Nanobody variants against a bacterial DUF488 domain-containing protein

A tryptophan on a helix, with a tyrosine and an asparagine just before it, marks one face of the target, a bacterial DUF488 domain-containing protein. A nanobody (VHH) was varied against this protein, each candidate being built on the current lead and compared with it. All structures and binding outcomes here were computed predictions, and none was measured in an experiment.

Target sequence: MLYTASFYHPDHWVGTAYRISRAHPRGQRTNWETQPFLYPSRQLLTEYRDGDVDFAGLTERYREELRTNYNWEADFQDWLNSLKPDEDYTLLCFEPEGEPCHRRVAAAWLLETLPELKLGQMR

Starting nanobody: QVQLVESGGGLVQPGGSLRLSCAASGFRLYVYPMTWVRQAPGKGPEWIATIILFNEKYYADSTKGRFTISRDNAKNTLYLQMTSLKPEDTALYYCARLLGLRNSPLEFAYRGPGTQVTVSS

Structure prediction before any mutation:
Amino acid sequence: MLYTASFYHPDHWVGTAYRISRAHPRGQRTNWETQPFLYPSRQLLTEYRDGDVDFAGLTERYREELRTNYNWEADFQDWLNSLKPDEDYTLLCFEPEGEPCHRRVAAAWLLETLPELKLGQMR
Amino acid sequence: QVQLVESGGGLVQPGGSLRLSCAASGFRLYVYPMTWVRQAPGKGPEWIATIILFNEKYYADSTKGRFTISRDNAKNTLYLQMTSLKPEDTALYYCARLLGLRNSPLEFAYRGPGTQVTVSS
């Protein structure tokens, strides 16, 4: 199943945890894998932080970035194929639970991409 | 071990229809860019159609409107529906998993052995 969670709620991490933010909390033990193909571009994050795009605009642009990474990066295709429908995965980033975050967009994109993968919980 | 096996070829009259199948094993076919290619005797390979994530489909001009690429994810099978067949469609047809979309649509990670399509009176 696929989950999303904050770095700050490790009790909500299920199965293999993937960090999908460029940064991570300092001083925390790293019990996660990284997936750079799910990192939003620095430019997109800057535009969002500066208010030049809203979350709907971030969603649209980030999905285009994921499509581009899929189109050009065989390692991303191989990683997608490695996700097993009977295993659990958690996407991690900083935002508090319930807040808008690219981890929810990435989770939705993965569920659309891998129809055998089931939603667990988006936190 | 990736394997691609085509079927559904044969002899058909001009104006006829065929549905080619490509059974994939060793990977989930819908994750990767998948393509149909044909090769007539004494000619180079010709790209026909590609399908990627979210059912996005791309067609060569030569067969656009006559040929349809599709897949069945539950059966892990790729299809080429061919209609209004012409003698110039006579070729070996094979499916392939592409290396990537930034390169030529004729650069394959894997391909099948093909199935012969012959369009003749």

Residues are numbered sequentially along each chain, without an antibody numbering scheme, and every mutation was in the binder. The starting nanobody was the first lead. It could not be placed on the target with confidence, so it had no dependable contacts.

The first candidate carried Ile52→Glu in CDR2 and was predicted to bind less well than the start. A branched hydrophobic side chain became an acid, but neither version had a reliable position on the target, so no contact explained the loss. Ile52 stayed.

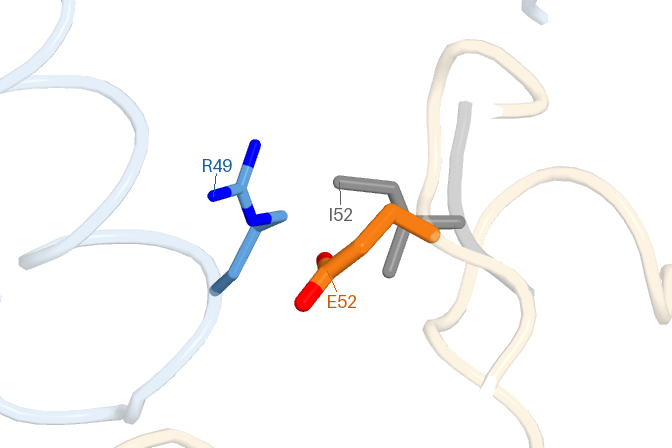
Ile52→Glu near target Arg49, with the old binder laid onto the new pose, the old side chain in gray, the new one in orange and the target residue in blue. In every panel, a dashed line is a polar contact in that particular model; a bond that most other predictions lack is treated as absent in the text.

For the Arg97→Thr/Arg102→Phe candidate, predicted binding deteriorated. CDR3 gave up two positive charges for a small polar group and an aromatic ring. The binding mode remained unresolved, and the effects of the two mutations could not be separated. Both were dropped.

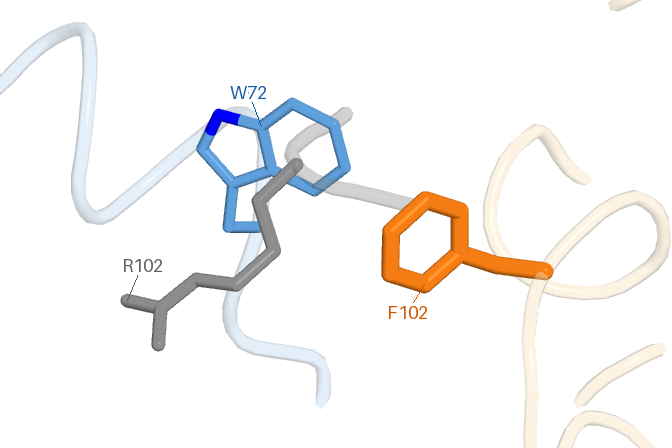
Arg102→Phe near target Trp72, with the old binder laid onto the new pose.

After Arg28→Ser/Tyr30→Leu, the binder showed a loss in computed affinity relative to the current lead. In CDR1, a long cationic side chain was shortened and a phenol became aliphatic. With no trustworthy complex before or after, the cause stayed open, and the pair was discarded.

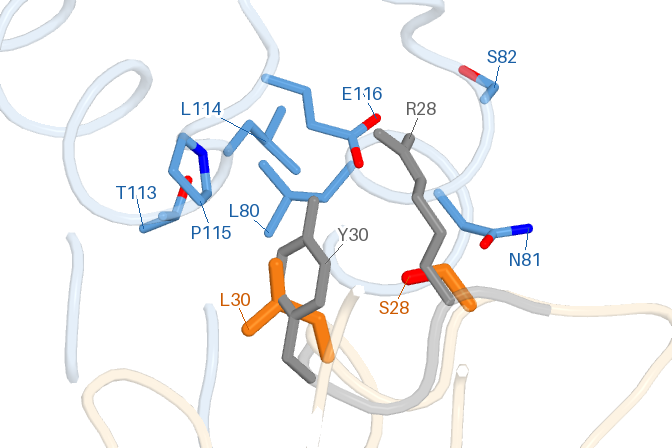
Arg28→Ser/Tyr30→Leu with target Leu80, Asn81, Leu114 and Glu116.

The Leu53→Asp candidate was assessed next, and its modelled binding was weaker than that of the current lead. As at position 52, an acid replaced a hydrophobic CDR2 residue, and again the placement was too uncertain to show why that hurt. Leu53 was retained.

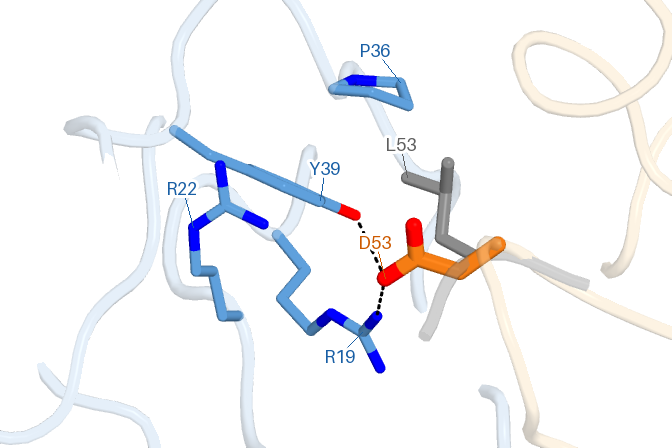
Leu53→Asp near target Arg19, Arg22, Pro36 and Tyr39, with the old binder laid onto the new pose.

When the binder underwent Arg28→Gln/Glu56→Gln, its complex was expected to form less readily. Neutral amides replaced a positive charge in CDR1 and a negative charge in CDR2. This candidate also found no convincing orientation, leaving no contacts to interpret, and the start remained the current lead.

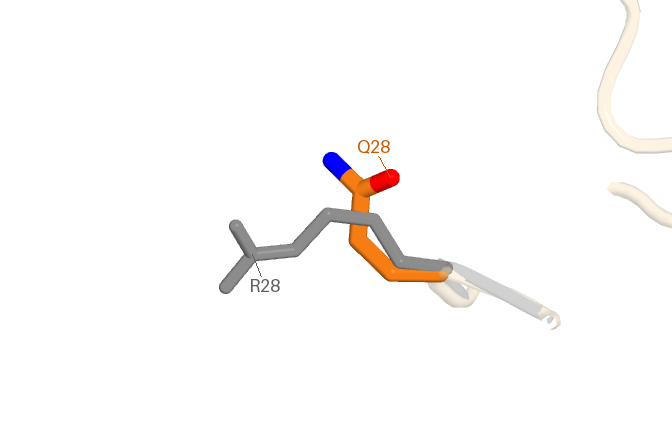
Arg28→Gln, with the old binder laid onto the new pose and no target residue close enough to draw.

Next came Tyr30→His in CDR1, and the prediction was enhanced binding. Where the tyrosine version had no settled position, the binder now docked with His30 against target Leu114 and hydrogen-bonded to target Glu116. The smaller imidazole plausibly suited this target loop by offering a flat face to the leucine and a well-placed donor to the carboxylate. This candidate became the current lead.

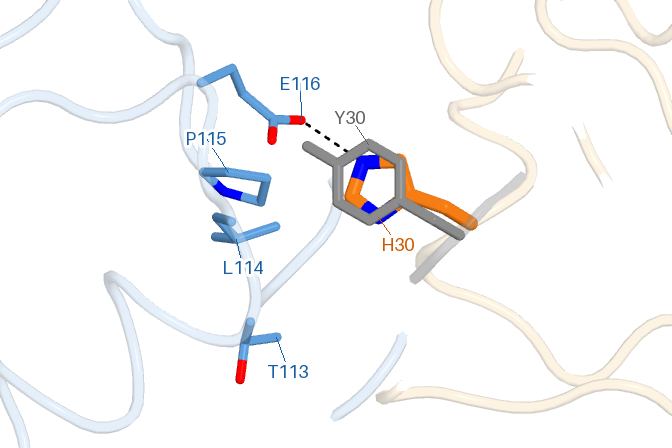
Tyr30→His with target Thr113, Leu114, Pro115 and Glu116.

For the Glu56→Tyr candidate, predicted binding deteriorated sharply. In the current lead, Glu56 of CDR2 formed a salt bridge with target Arg67. Tyrosine can stack against arginine but supplies no opposite charge, and with it the binder no longer docked reliably. Loss of the ion pair was the likely cause, and the mutation was dropped.

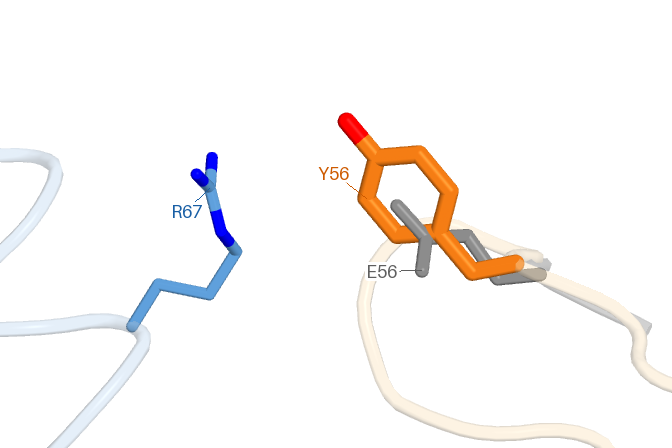
Glu56→Tyr with target Arg67.

After Glu56→Ile, the binder showed a large loss in computed affinity. Isoleucine offered target Arg67 neither a charge nor a side-chain hydrogen bond, and the placement again became uncertain. Since an aromatic and an aliphatic replacement both fared badly, the carboxylate appeared to be what mattered. Glu56 was kept.

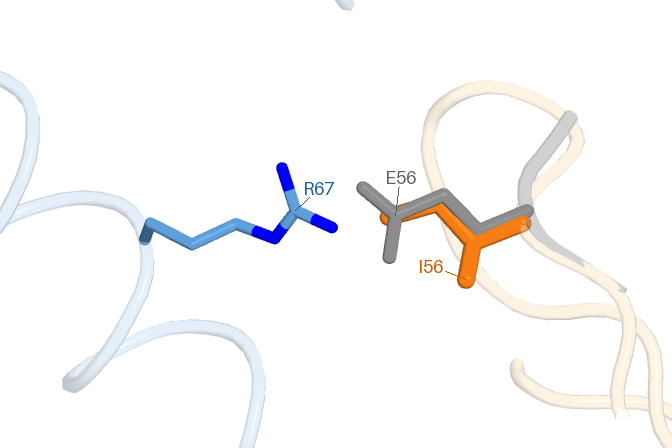
Glu56→Ile with target Arg67, the variant laid onto the earlier design's pose.

The Tyr32→Asn/Leu101→Tyr candidate had far weaker modelled binding than the current lead. Tyr32 in CDR1 had rested against target Gln77 and Asn81 while hydrogen-bonding to target Asp78, and Leu101 in CDR3 had lain against target Asn71. The candidate had no dependable binding mode. Asparagine may have been too short to replace the ring and its hydroxyl, or tyrosine too bulky at position 101, but neither was tested alone. Both were rejected.

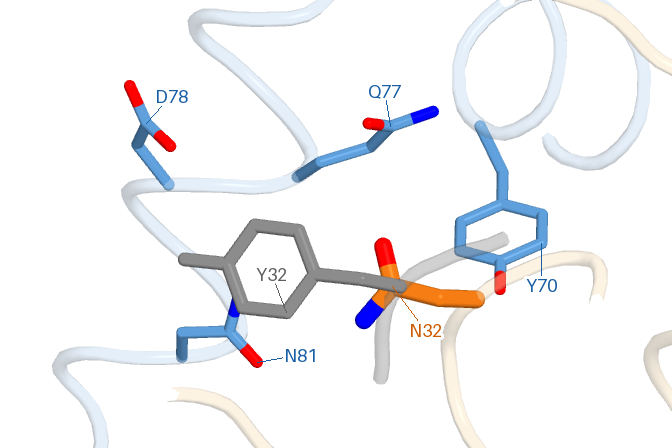
Tyr32→Asn with target Tyr70, Gln77, Asp78 and Asn81.

With His30→Phe/Phe54→His, the complex was expected to form less readily. Phe30 still touched target Leu114 and added target Pro115, but lacked the histidine's hydrogen bond to target Glu116. In CDR2, Phe54 had covered target Trp109, Glu112 and Thr113, of which His54 kept only Glu112. Elsewhere, binder Pro33 met target Tyr70, and binder Arg102 lost its salt bridge to target Glu73. The missing polar bonds and reduced packing at position 54 probably outweighed the new contacts, though the blame could not be divided. The current lead stood.

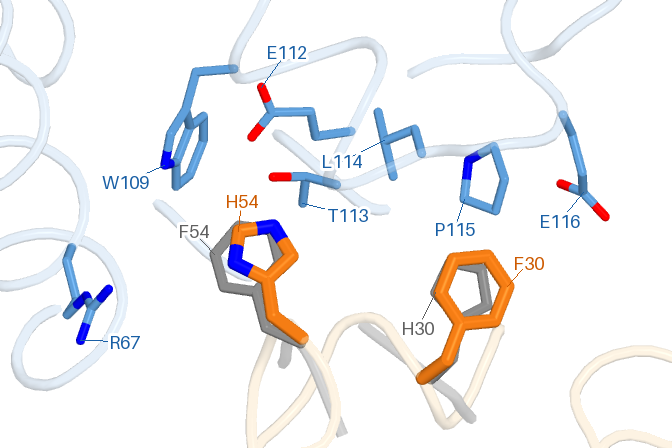
His30→Phe/Phe54→His with target Trp109, Glu112, Thr113, Leu114, Pro115 and Glu116.

Arg28→Leu/Phe54→Leu was examined next, and the prediction was greatly reduced binding. Binder Arg28 had hydrogen-bonded to the backbone of target Leu80, Asn81 and Leu83, where a helix runs into a loop, and formed a salt bridge with target Glu116. Arginine suits such a helix end because it can donate to exposed carbonyls, which a leucine side chain cannot do. The second mutation removed the ring that had lain on target Trp109, Glu112 and Thr113. Either change could have explained why the binder lost its defined position, and neither was kept.

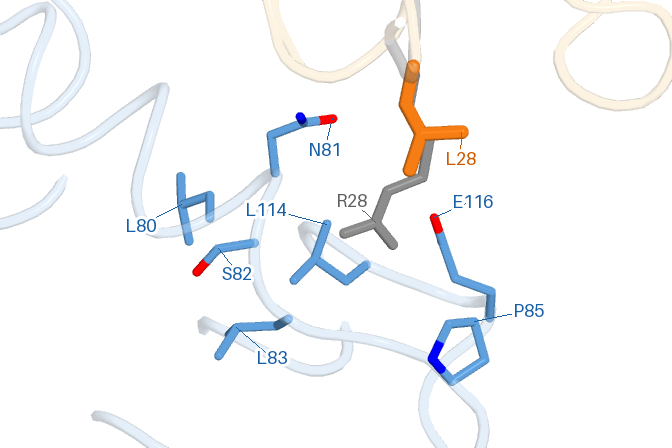
Arg28→Leu with target Leu80, Asn81, Leu83 and Glu116, the variant laid onto the earlier design's pose.

For the Phe54→Asn candidate, predicted binding fell steeply. A small amide replaced the ring that had packed along the target helix at Trp109, Glu112 and Thr113, and no reliable complex remained. This single mutation isolated position 54 and suggested that it needed a broad nonpolar surface, in keeping with the paired histidine and leucine results. Phe54 stayed.

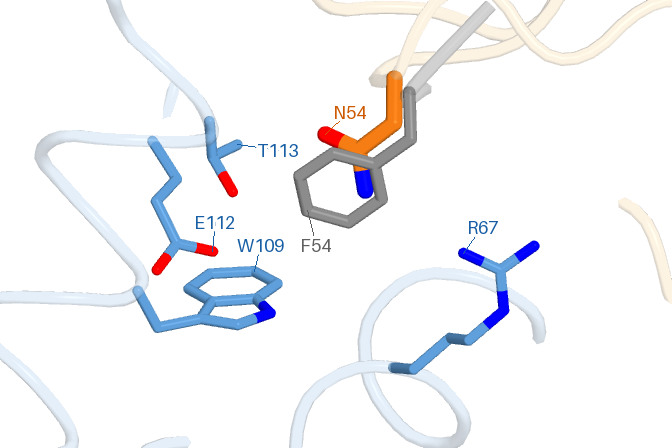
Phe54→Asn with target Arg67, Trp109, Glu112 and Thr113.

After Val31→Asn, the binder showed a large drop in computed affinity. Val31 in CDR1 had nestled among target Gln77, Leu80 and Asn81, with its backbone hydrogen-bonded to target Tyr70. The asparagine version could not be positioned confidently. Burying an amide beside a leucine costs hydration without necessarily providing a bonding partner, which may be why this spot preferred valine. The mutation was discarded.

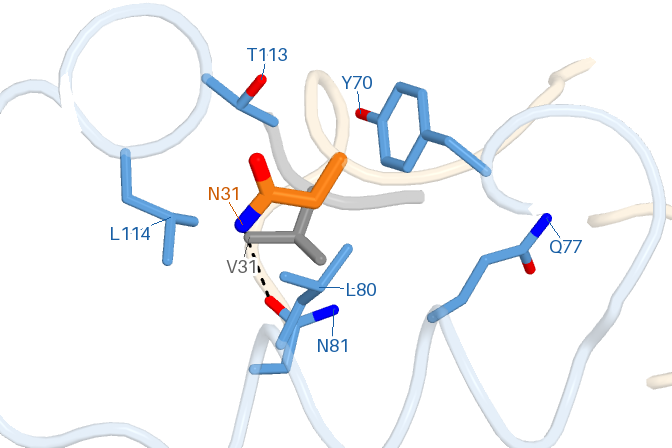
Val31→Asn with target Tyr70, Gln77, Leu80 and Asn81.

The Pro33→Leu candidate was then assessed, and its modelled binding was stronger than that of the current lead. Pro33 in CDR1 had contacted only target Gln77, whereas Leu33 also reached target Tyr70 and Asn71. In CDR3, Arg97 gained a salt bridge to target Asp78, and Leu101 gained a backbone-to-backbone hydrogen bond with target Asn71. The longer hydrophobic side chain seemed to fill space that proline left open, perhaps helping CDR3 settle too. This became the current lead, carrying His30 and Leu33.

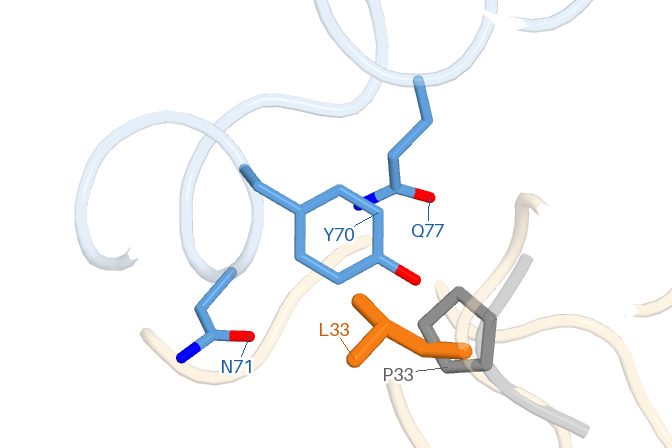
Pro33→Leu with target Tyr70, Asn71 and Gln77.

When the binder underwent Phe27→Arg/Arg102→Asn, its complex was expected to form much more readily. Phe27 in CDR1 had only grazed target Asn81, while Arg27 packed against it. In CDR3, Asn102 kept the arginine's contact with target Trp72 but gave up the salt bridge to target Glu73. Hydrogen bonds appeared from binder Tyr32 to target Asn81 and from the backbone of binder Leu53 to target Tyr70, and binder Phe54 renewed its contact with target Thr113. Meanwhile, Tyr32 stopped packing against target Asp78, and Leu53 left target Trp109.

A flexible polar side chain may have suited the surface around target Asn81 better than a phenyl ring, and the wider changes suggested a small reseating of the binder. Neither mutation could be credited alone, and both were carried into the current lead.

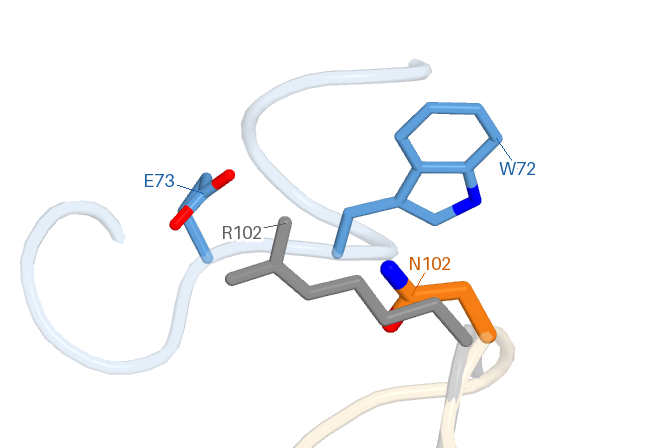
Arg102→Asn with target Trp72 and Glu73.

His30→Asn/Asn55→Asp came next, and the prediction was reduced binding. Asn30 merely brushed target Thr113, losing the histidine's packing against target Leu114 and its hydrogen bond to target Glu116. Binder Val31 also slipped off target Leu80. Position 55 in CDR2 made no persistent contact in either form, so the contacts pointed toward position 30, although an effect of the added charge could not be excluded. Neither mutation was kept.

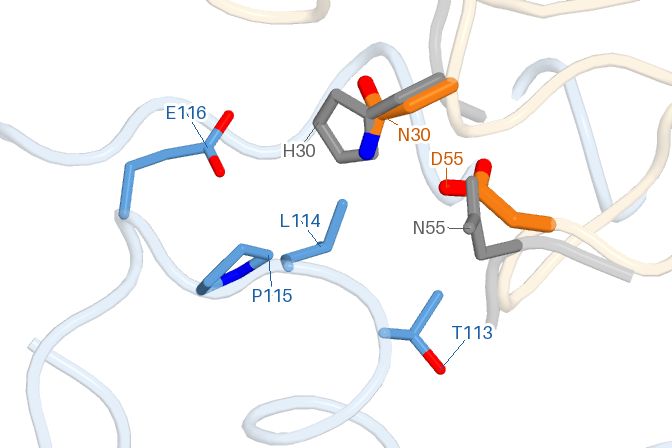
His30→Asn/Asn55→Asp with target Thr113, Leu114, Pro115 and Glu116.

For the Ile52→Val/Leu53→Ile candidate, predicted binding stayed about the same. Ile52 had only skimmed target Arg67, Tyr70 and Asn71, and Val52 still skimmed the first two. Ile53 preserved the leucine's backbone hydrogen bond to target Tyr70 and its packing against target Tyr70 and Thr113, and also reached target Arg67. These CDR2 positions apparently tolerated modest changes in shape that kept them hydrophobic. The current lead was unchanged.

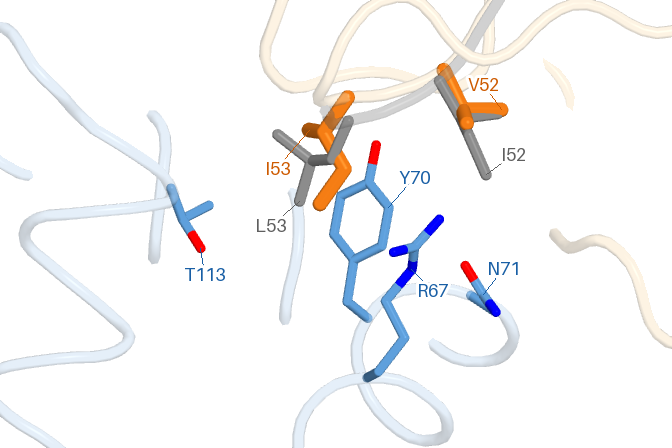
Ile52→Val/Leu53→Ile with target Arg67, Tyr70, Asn71 and Thr113.

The best design overall carried Phe27→Arg/Tyr30→His/Pro33→Leu/Arg102→Asn. It was predicted to bind far better than the start, with moderate confidence in its modelled interface.

Final nanobody: QVQLVESGGGLVQPGGSLRLSCAASGRRLHVYLMTWVRQAPGKGPEWIATIILFNEKYYADSTKGRFTISRDNAKNTLYLQMTSLKPEDTALYYCARLLGLNNSPLEFAYRGPGTQVTVSS

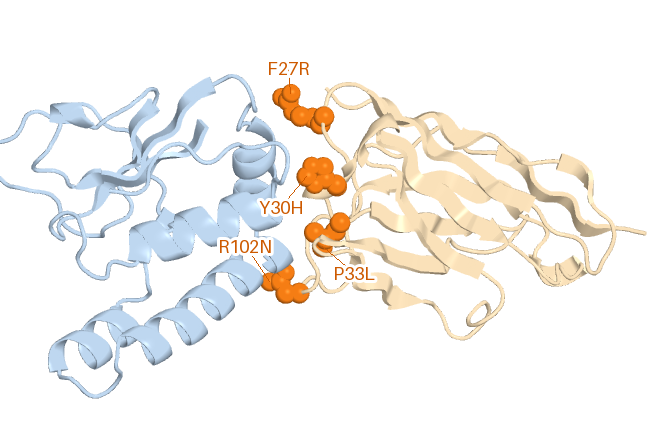
The whole final complex, with the target in pale blue, the binder in pale orange and the side chains that differ from the start as orange spheres.

The predictions favored a binder whose CDR1 carried much of the interface, along the target's helical stretch from Tyr70 to Asn81 and the loop holding Leu114 and Glu116. That meant histidine at binder position 30 to combine packing with a hydrogen bond, a compact hydrophobic valine at 31 and a longer leucine at 33. Arginine at 28 capped the helix end and tyrosine at 32 reached target Asp78 and Asn81, though both were varied only in pairs.

In CDR2, the predictions favored aliphatic residues at 52 and 53, a nonpolar aromatic ring at 54 against target Glu112 and Thr113, and an acid at 56 facing target Arg67. In CDR3, the favored design paired Arg97 with target Asp78 and laid Leu99 and Leu101 on target Ala74 and Asn71, respectively. Binder Asn102, beside target Trp72, was favored jointly with Arg27. The changes most clearly disfavored were removing the charge at 56 and placing a small polar amide at 31 or 54. The predictions also argued against acids at 52 or 53 in the starting design, and against the combinations that removed binder Arg28, His30 or Tyr32.